Swaps in a nanobody against a bacterial rhodanese-like domain-containing protein

The target was a rhodanese-like domain-containing protein from bacteria.

Target sequence: MIFSLENEVKINIKEIDKIIDLRPKEEFERDVPFYKSLGIETINIDFFVAPKEVENFDKEKSYLVVCYTGMLSSIIVEVMESKGFKKVQSVEGGIGNLKKAIN

Starting nanobody, numbered sequentially along the chain: QVQLVESGGGSVQAGGSLRLSCVASGDTFSIRFLGWFRQAPGKEREGVAALFIGVDLTYYADSVKGRFTVSLDNAKNTVYLQMNSLKPEDTALYYCAAALPPRPGREPGPDGFYWGQGTQVTVSA

Modelled complex:
């Protein structure tokens, strides 16, 4: 299934191996039903430690990094790219735009 | 509660240098992310350079690597952005930003950051 965001960014959700949600735990937990509906493995990682936590992730897999507005996730995407990750994306407009794009 | 006061913005010709300063006060011991964002007209605010203090990592946006340096003077609670080899595309409003782990009673901005007022950097060709 291919989802098209308002701008020129396109995300093929079926090609995403893992979603990384950077938001506080309580906000992540509120959206667990939404993530389950996508059928993609999703994890919550605190933004402040995400650069260290991702060091041991499989760099050949595809990741979608999500936060509230897209600003924090764009930073983490650039950090992951600098560590050799091949397929990392953020969602401009954050979780709200991701939800709109799927509906 | 964290307050951030920026200084050092101005106008400079391409190839020039500027140094931005940001003095942090309040609950500065709890800060875990401290650095610089920028916003050009018609664009969204983007990260420029920052320190992930808890994991001792320095972030630089690809567009500024090798030209900008972020540093922290802990004794003065001041984060600096040294900006060299400036280009017209660096023209933006530059913001100091700090983030702390969430807890009851912290009311940062809507994106989870405390923000400075912004300081304008203008780079002419």
């Amino acid at each position: 299934m291919i989802f098209s965001l308002e701008n020129e960014v396109k995300i093929n959700i079926k090609e995403i191996d893992k979603i990384i949600d950077l938001r506080p735990k309580e906000e992540f937990e509120r959206d667990v039903p939404f993530y389950k509906s996508l059928g993609i493995e999703t994890i919550n990682i605190d933004f402040f430690v995400a650069p260290k936590e991702v060091e041991n992730f499989d760099k050949e897999k595809s990741y979608l990094v999500v936060c509230y507005t897209g600003m924090l996730s764009s930073i983490i995407v650039e950090v992951m790219e600098s560590k050799g990750f091949k397929k990392v994306q953020s969602v401009e407009g954050g979780i709200g735009n991701l939800k709109k794009a799927i509906n | 509660q964290v307050q951030l006061v920026e200084s050092g913005g101005g106008s400079v010709q391409a190839g020039g240098s500027l140094r931005l300063s940001c003095v942090a006060s309040g609950d500065t011991f709890s800060i875990r992310f401290l650095g610089w964002f920028r916003q050009a007209p018609g664009k969204e605010r983007e990260g420029v350079a920052a320190l992930f203090i808890g994991v001792d990592l320095t972030y630089y946006a690809d567009s500024v690597k090798g030209r900008f340096t972020v540093s922290l003077d802990n004794a003065k609670n001041t984060v600096y952005l040294q900006m060299n080899s400036l280009k017209p595309e660096d023209t933006a409003l530059y913001y100091c930003a700090a983030a702390l782990p969430p807890r009851p009673g912290r009311e940062p901005g809507p994106d989870g950051f405390y923000w400075g007022q912004g300081t304008q950097v203008t780079v002419s060709a």

All structures and effects of sequence changes were inferred from computational predictions, not measured.

1. F52W/A99L ranked lower than the starting design, which remained the reference. In the binder's CDR2, F52 had rested against target F47, F48, P51, I75 and I76. Tryptophan kept these, reached target V79 and hydrogen-bonded to the F47 backbone. In CDR3, L99 extended alanine's contact with target F48 to F47 and L72. Binder P110 and D111 also engaged the target's Y68–T69 loop, but binder V55 lost target V49 and K52. The added contacts did not add up to a gain.

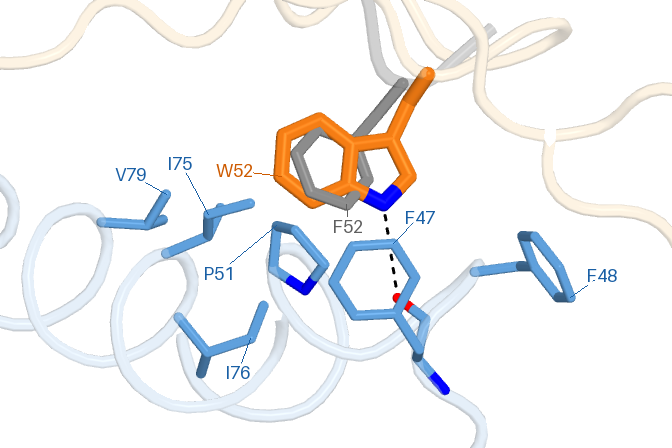
Binder swap F52W, with the old side chain gray, the new one orange, and target F47, F48, P51, I75, I76 and V79 blue. Only one of the repeated predictions is pictured each time, with dashes for its possible hydrogen bonds; the text follows the consensus of the predictions, so the two can differ.

2. R32G/Y59N was a far poorer predicted binder, and the model could not place it reliably. In the reference, R32 of CDR1 lay against target F48, while Y59 of CDR2 covered target I75, E78 and V79 and hydrogen-bonded to E78. Both swaps removed packing surface, so either could have been responsible.

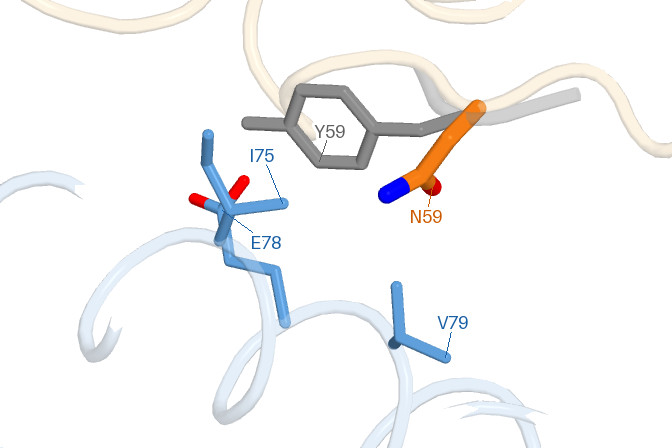
Y59N overlaid on the reference pose, beside target I75, E78 and V79.

3. With P101L/F113L, both in CDR3, predicted affinity fell sharply and the binding mode became uncertain. Binder P101 had only grazed target F48, whereas F113 sat against target M71 and L72. Losing either the aromatic ring or proline's restraint on the loop may have mattered.

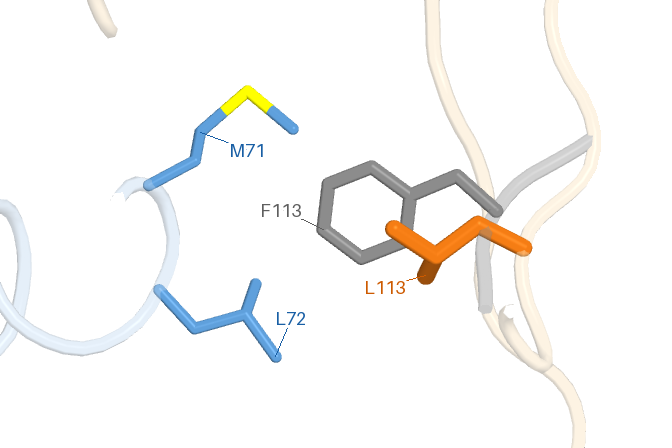
F113L superimposed on the reference pose, with target M71 and L72.

4. F52W alone ranked lower. As in variant 1, the indole added target V79 and a hydrogen bond to the target F47 backbone, while binder V55 lost target V49 and K52. That loss therefore did not require A99L. In this background, the larger ring may have shifted CDR2 at a cost the new bond did not repay.

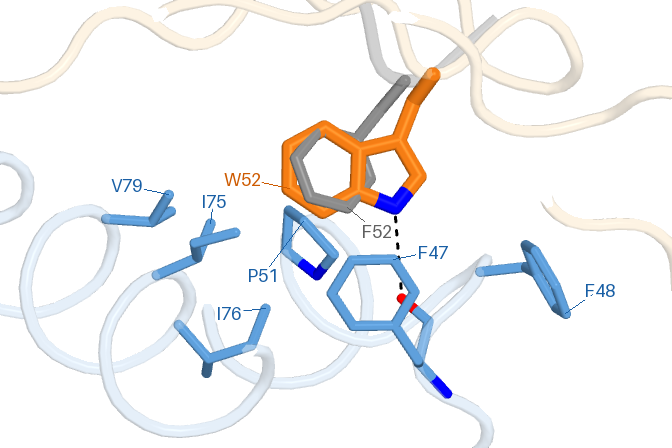
F52W among target F47, F48, P51, I75, I76 and V79.

5. Y59S/F113G ranked far lower and gave no dependable complex. It removed the binder rings that had covered target I75, E78 and V79 at one site and M71 and L72 at another. Stripping both from this largely nonpolar helix was a plausible cause, though their shares could not be separated.

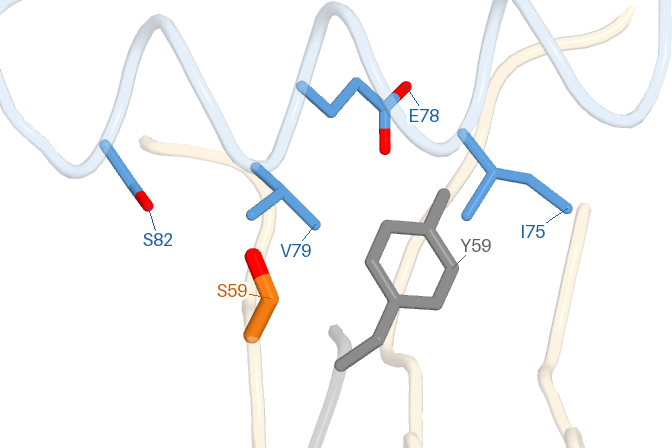
Y59S beside target I75, E78, V79 and S82.

6. L57Y made a much poorer predicted binder. The CDR2 leucine had touched target P51, and the variant's placement was too uncertain to assign contacts to tyrosine. The interface as it then stood may not have accommodated the longer, stiffer side chain.

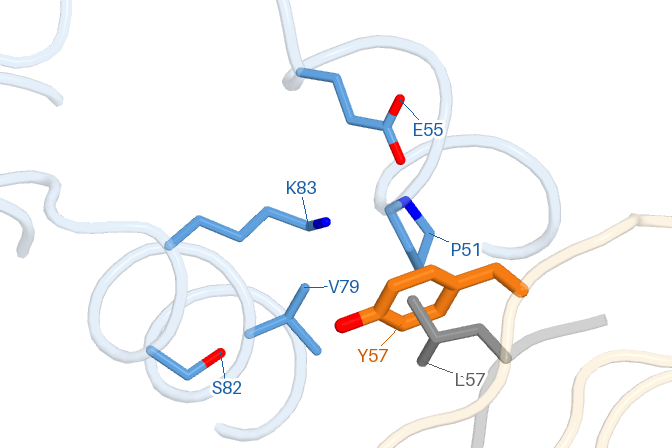
L57Y with target P51, E55, V79, S82 and K83.

7. Predicted affinity fell steeply with F52V, and no reliable pose emerged. Valine is hydrophobic, but was probably too short to bridge, as phenylalanine had, from the target's F47–F48 loop to its helical P51, I75 and I76.

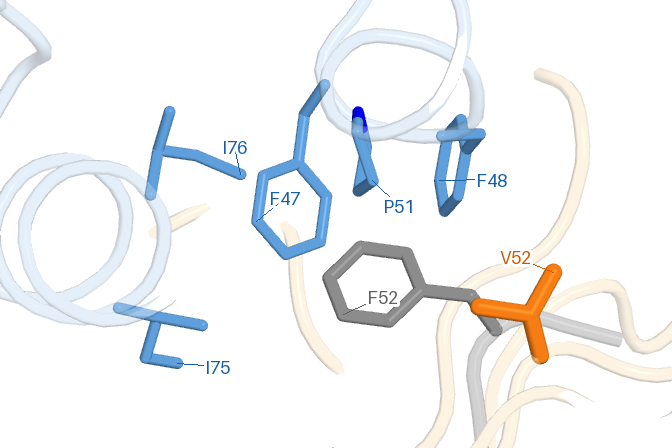
F52V placed on the reference pose, among target F47, F48, P51, I75 and I76.

8. F33I/D111S ranked far below the reference, with its docking unresolved. F33 in CDR1 had met target F47, F48 and I75, and D111 in CDR3 had met target M71. Isoleucine may have been a poor substitute for a ring against the target's phenylalanines, but the serine swap could also have contributed.

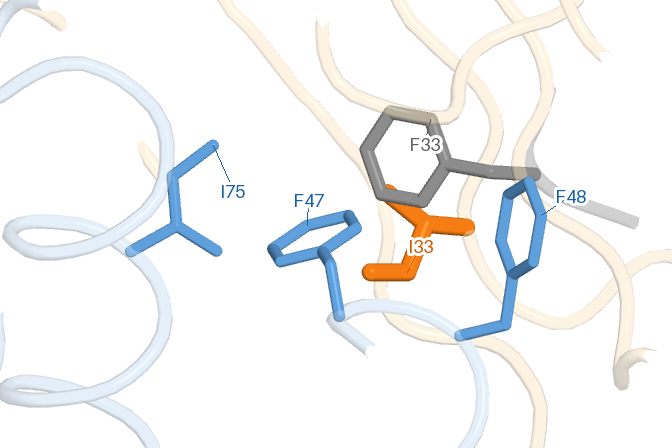
F33I next to target F47, F48 and I75.

9. F52M was a far poorer predicted binder and had no well-defined pose. Methionine offered more nonpolar reach than valine, yet also failed to replace phenylalanine. This suggested that the patch around target F47, F48 and P51 favored a flat aromatic ring.

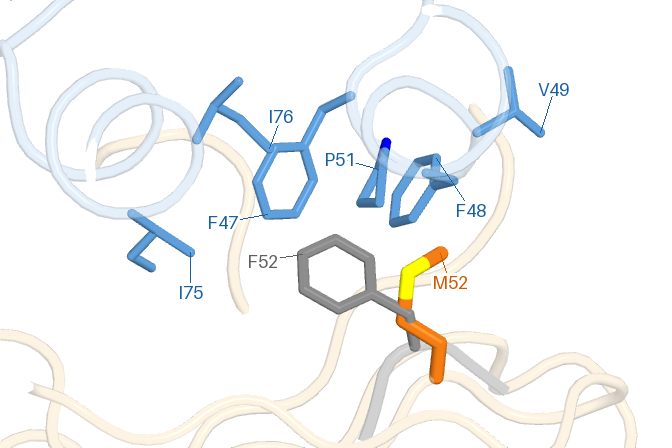
F52M overlaid on the reference pose, with target F47, F48, V49, P51, I75 and I76.

10. L57S lowered predicted affinity greatly and left the binder's position in doubt. A small polar serine probably could not supply the nonpolar cover that leucine had given target P51.

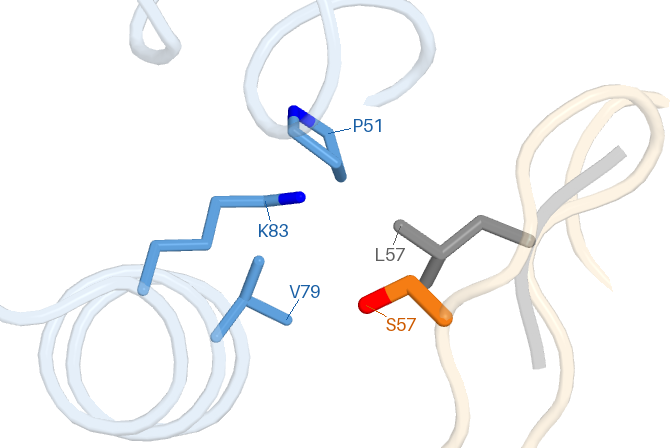
L57S near target P51, V79 and K83.

11. F52K/P110F ranked much lower, without a trustworthy pose. Lysine brought a charge to the position that had faced the hydrophobic patch at target F47, F48 and P51, a likely penalty. The bulky replacement for CDR3's P110, which had only brushed target Y68, was not tested separately.

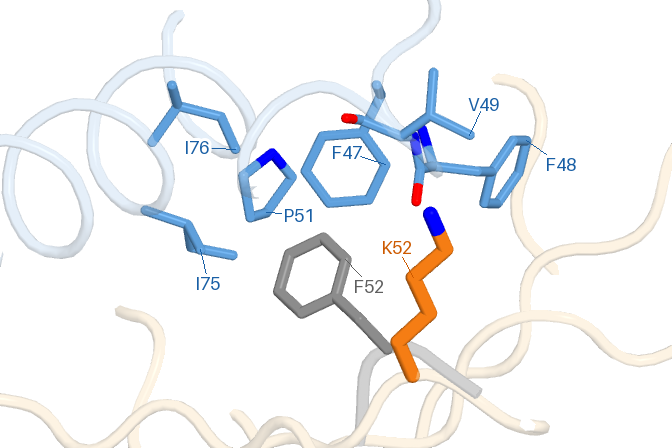
F52K set on the reference pose, among target F47, F48, V49, P51, I75 and I76.

12. F33Y/R106Y was a poorer predicted binder, so the starting design was still the reference. Binder Y33 kept target F47 and F48 but lost I75, and CDR3 position 106 had no lasting contact before or after. Binder F113 gained target I75, while binder Y59 lost it and framework F37 lost target M71. A like-charge approach between binder D62 and target E81 disappeared, apparently without making up for the other changes.

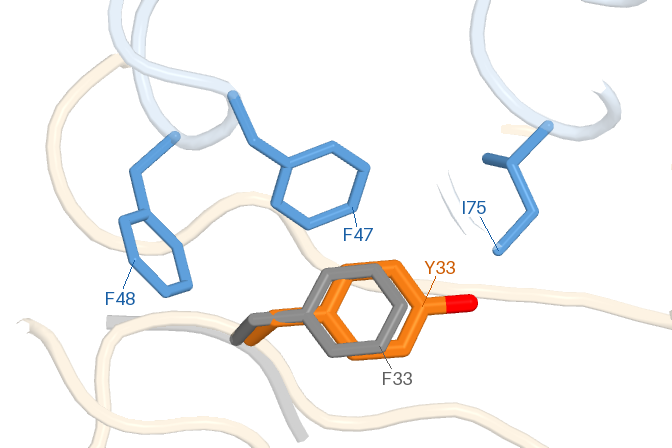
F33Y beside target F47, F48 and I75.

13. With A99K/D111L, predicted affinity fell a long way and the complex could not be modelled with confidence. Binder A99 had touched target F48, and binder D111 target M71. A long, charged lysine may have fitted badly against F48, or CDR3 may have needed its aspartate.

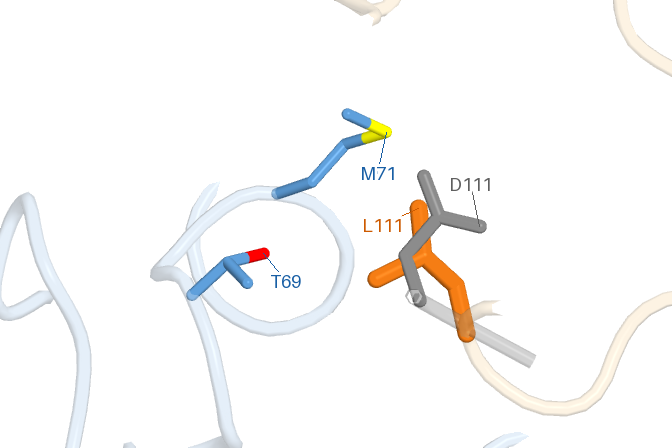
D111L near target T69 and M71.

14. F33Y/F52W ranked higher and became the reference. Binder Y33 held target F47, F48 and I75, while W52 hydrogen-bonded to the target F47 backbone and traded I76 for V79. The backbone of framework G47 took over from binder Y59 in hydrogen-bonding to target E78. Target I75 lost binder Y59 but gained F113, binder P110 met target T69, and binder E44 no longer lay near the like charge of target E92. W52 had ranked lower alone, as had Y33 alongside R106Y, so the rings, which shared target partners, seemed to depend on each other.

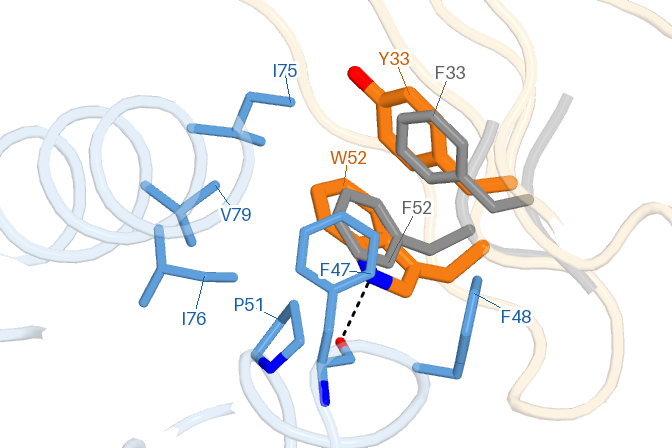
F33Y and F52W with target F47, F48, P51, I75, I76 and V79.

15. G112N raised predicted affinity and was carried forward with F33Y/F52W. This CDR3 position made no persistent target contact as either residue, so the contacts did not explain the gain. Replacing glycine may have restrained the loop.

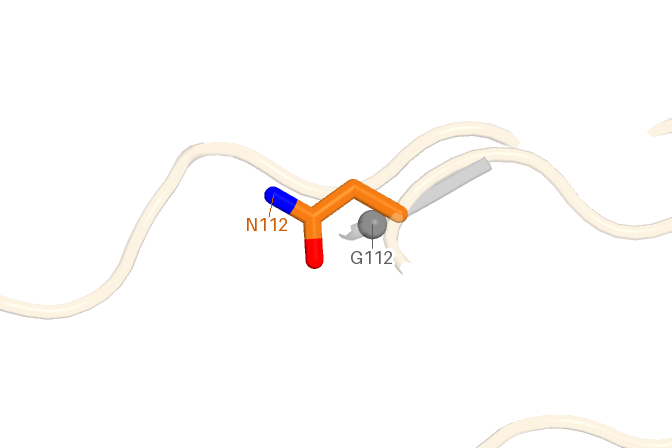
G112N, with no target residue near enough to be drawn.

16. W52F/L57Y was a better predicted binder and replaced the reference. Back as phenylalanine, binder residue 52 gave up the backbone hydrogen bond and exchanged target I75 for I76, keeping F47, F48, P51 and V79. Y57 retained leucine's contact with target P51 and reached V79 and K83, while binder Y59 gained target S82. Wider coverage of the helix may have helped, although neither swap was isolated in this background. Variant 6 had the same F52 and Y57 and ranked far lower, so the difference lay with Y33, N112 or both.

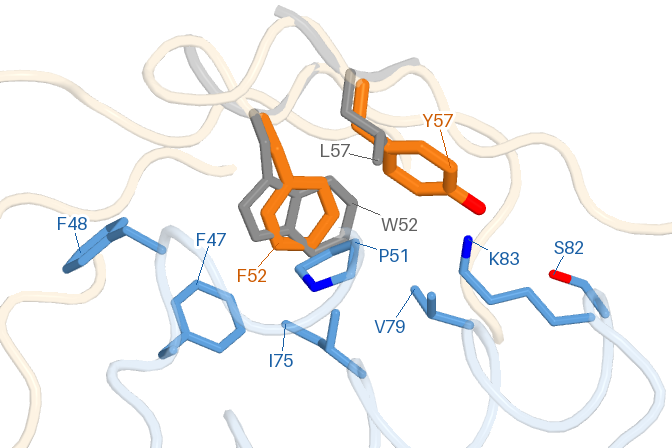
W52F and L57Y with target F47, F48, P51, I75, V79, S82 and K83.

The best design overall was variant 16, which carried F33Y/L57Y/G112N relative to the start. It ranked far higher than the starting nanobody, and its interface was predicted with confidence.

Final sequence: QVQLVESGGGSVQAGGSLRLSCVASGDTFSIRYLGWFRQAPGKEREGVAALFIGVDYTYYADSVKGRFTVSLDNAKNTVYLQMNSLKPEDTALYYCAAALPPRPGREPGPDNFYWGQGTQVTVSA

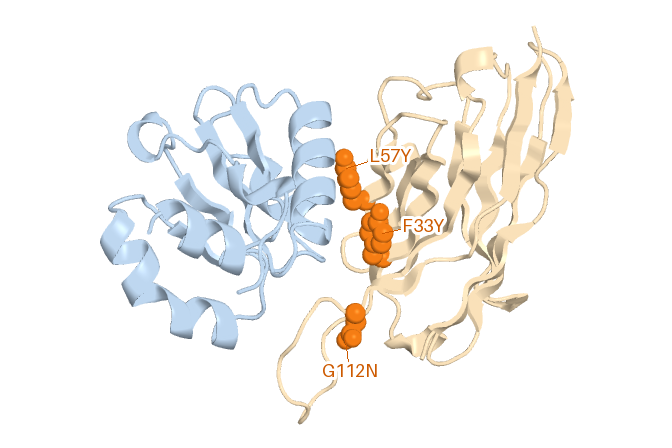
The final complex, with the target pale blue, the binder pale orange, and the changed side chains Y33, Y57 and N112 as orange spheres.

The predictions favored aromatic cover over the target's F47–F48 loop and the nonpolar surface beside it. Binder Y33 and F52 formed the center, with R32, A99 and P101 around target F48 and binder V55 against target V49 and K52. Binder F37, F113 and W115 covered target M71 at one end of a helix, while binder Y57 and Y59 covered its other end, from E78 to K83. Away from the contacts, asparagine was preferred to glycine at binder position 112.

The predictions disfavored valine or methionine at binder position 52 and serine at 57. They also went against removing rings at 33, 59 or 113 and placing lysine at 52 or 99, although that evidence came only from paired swaps. Larger rings at 52 and 57 were favored only in designs that also carried Y33, so such swaps are best judged together with their neighbors.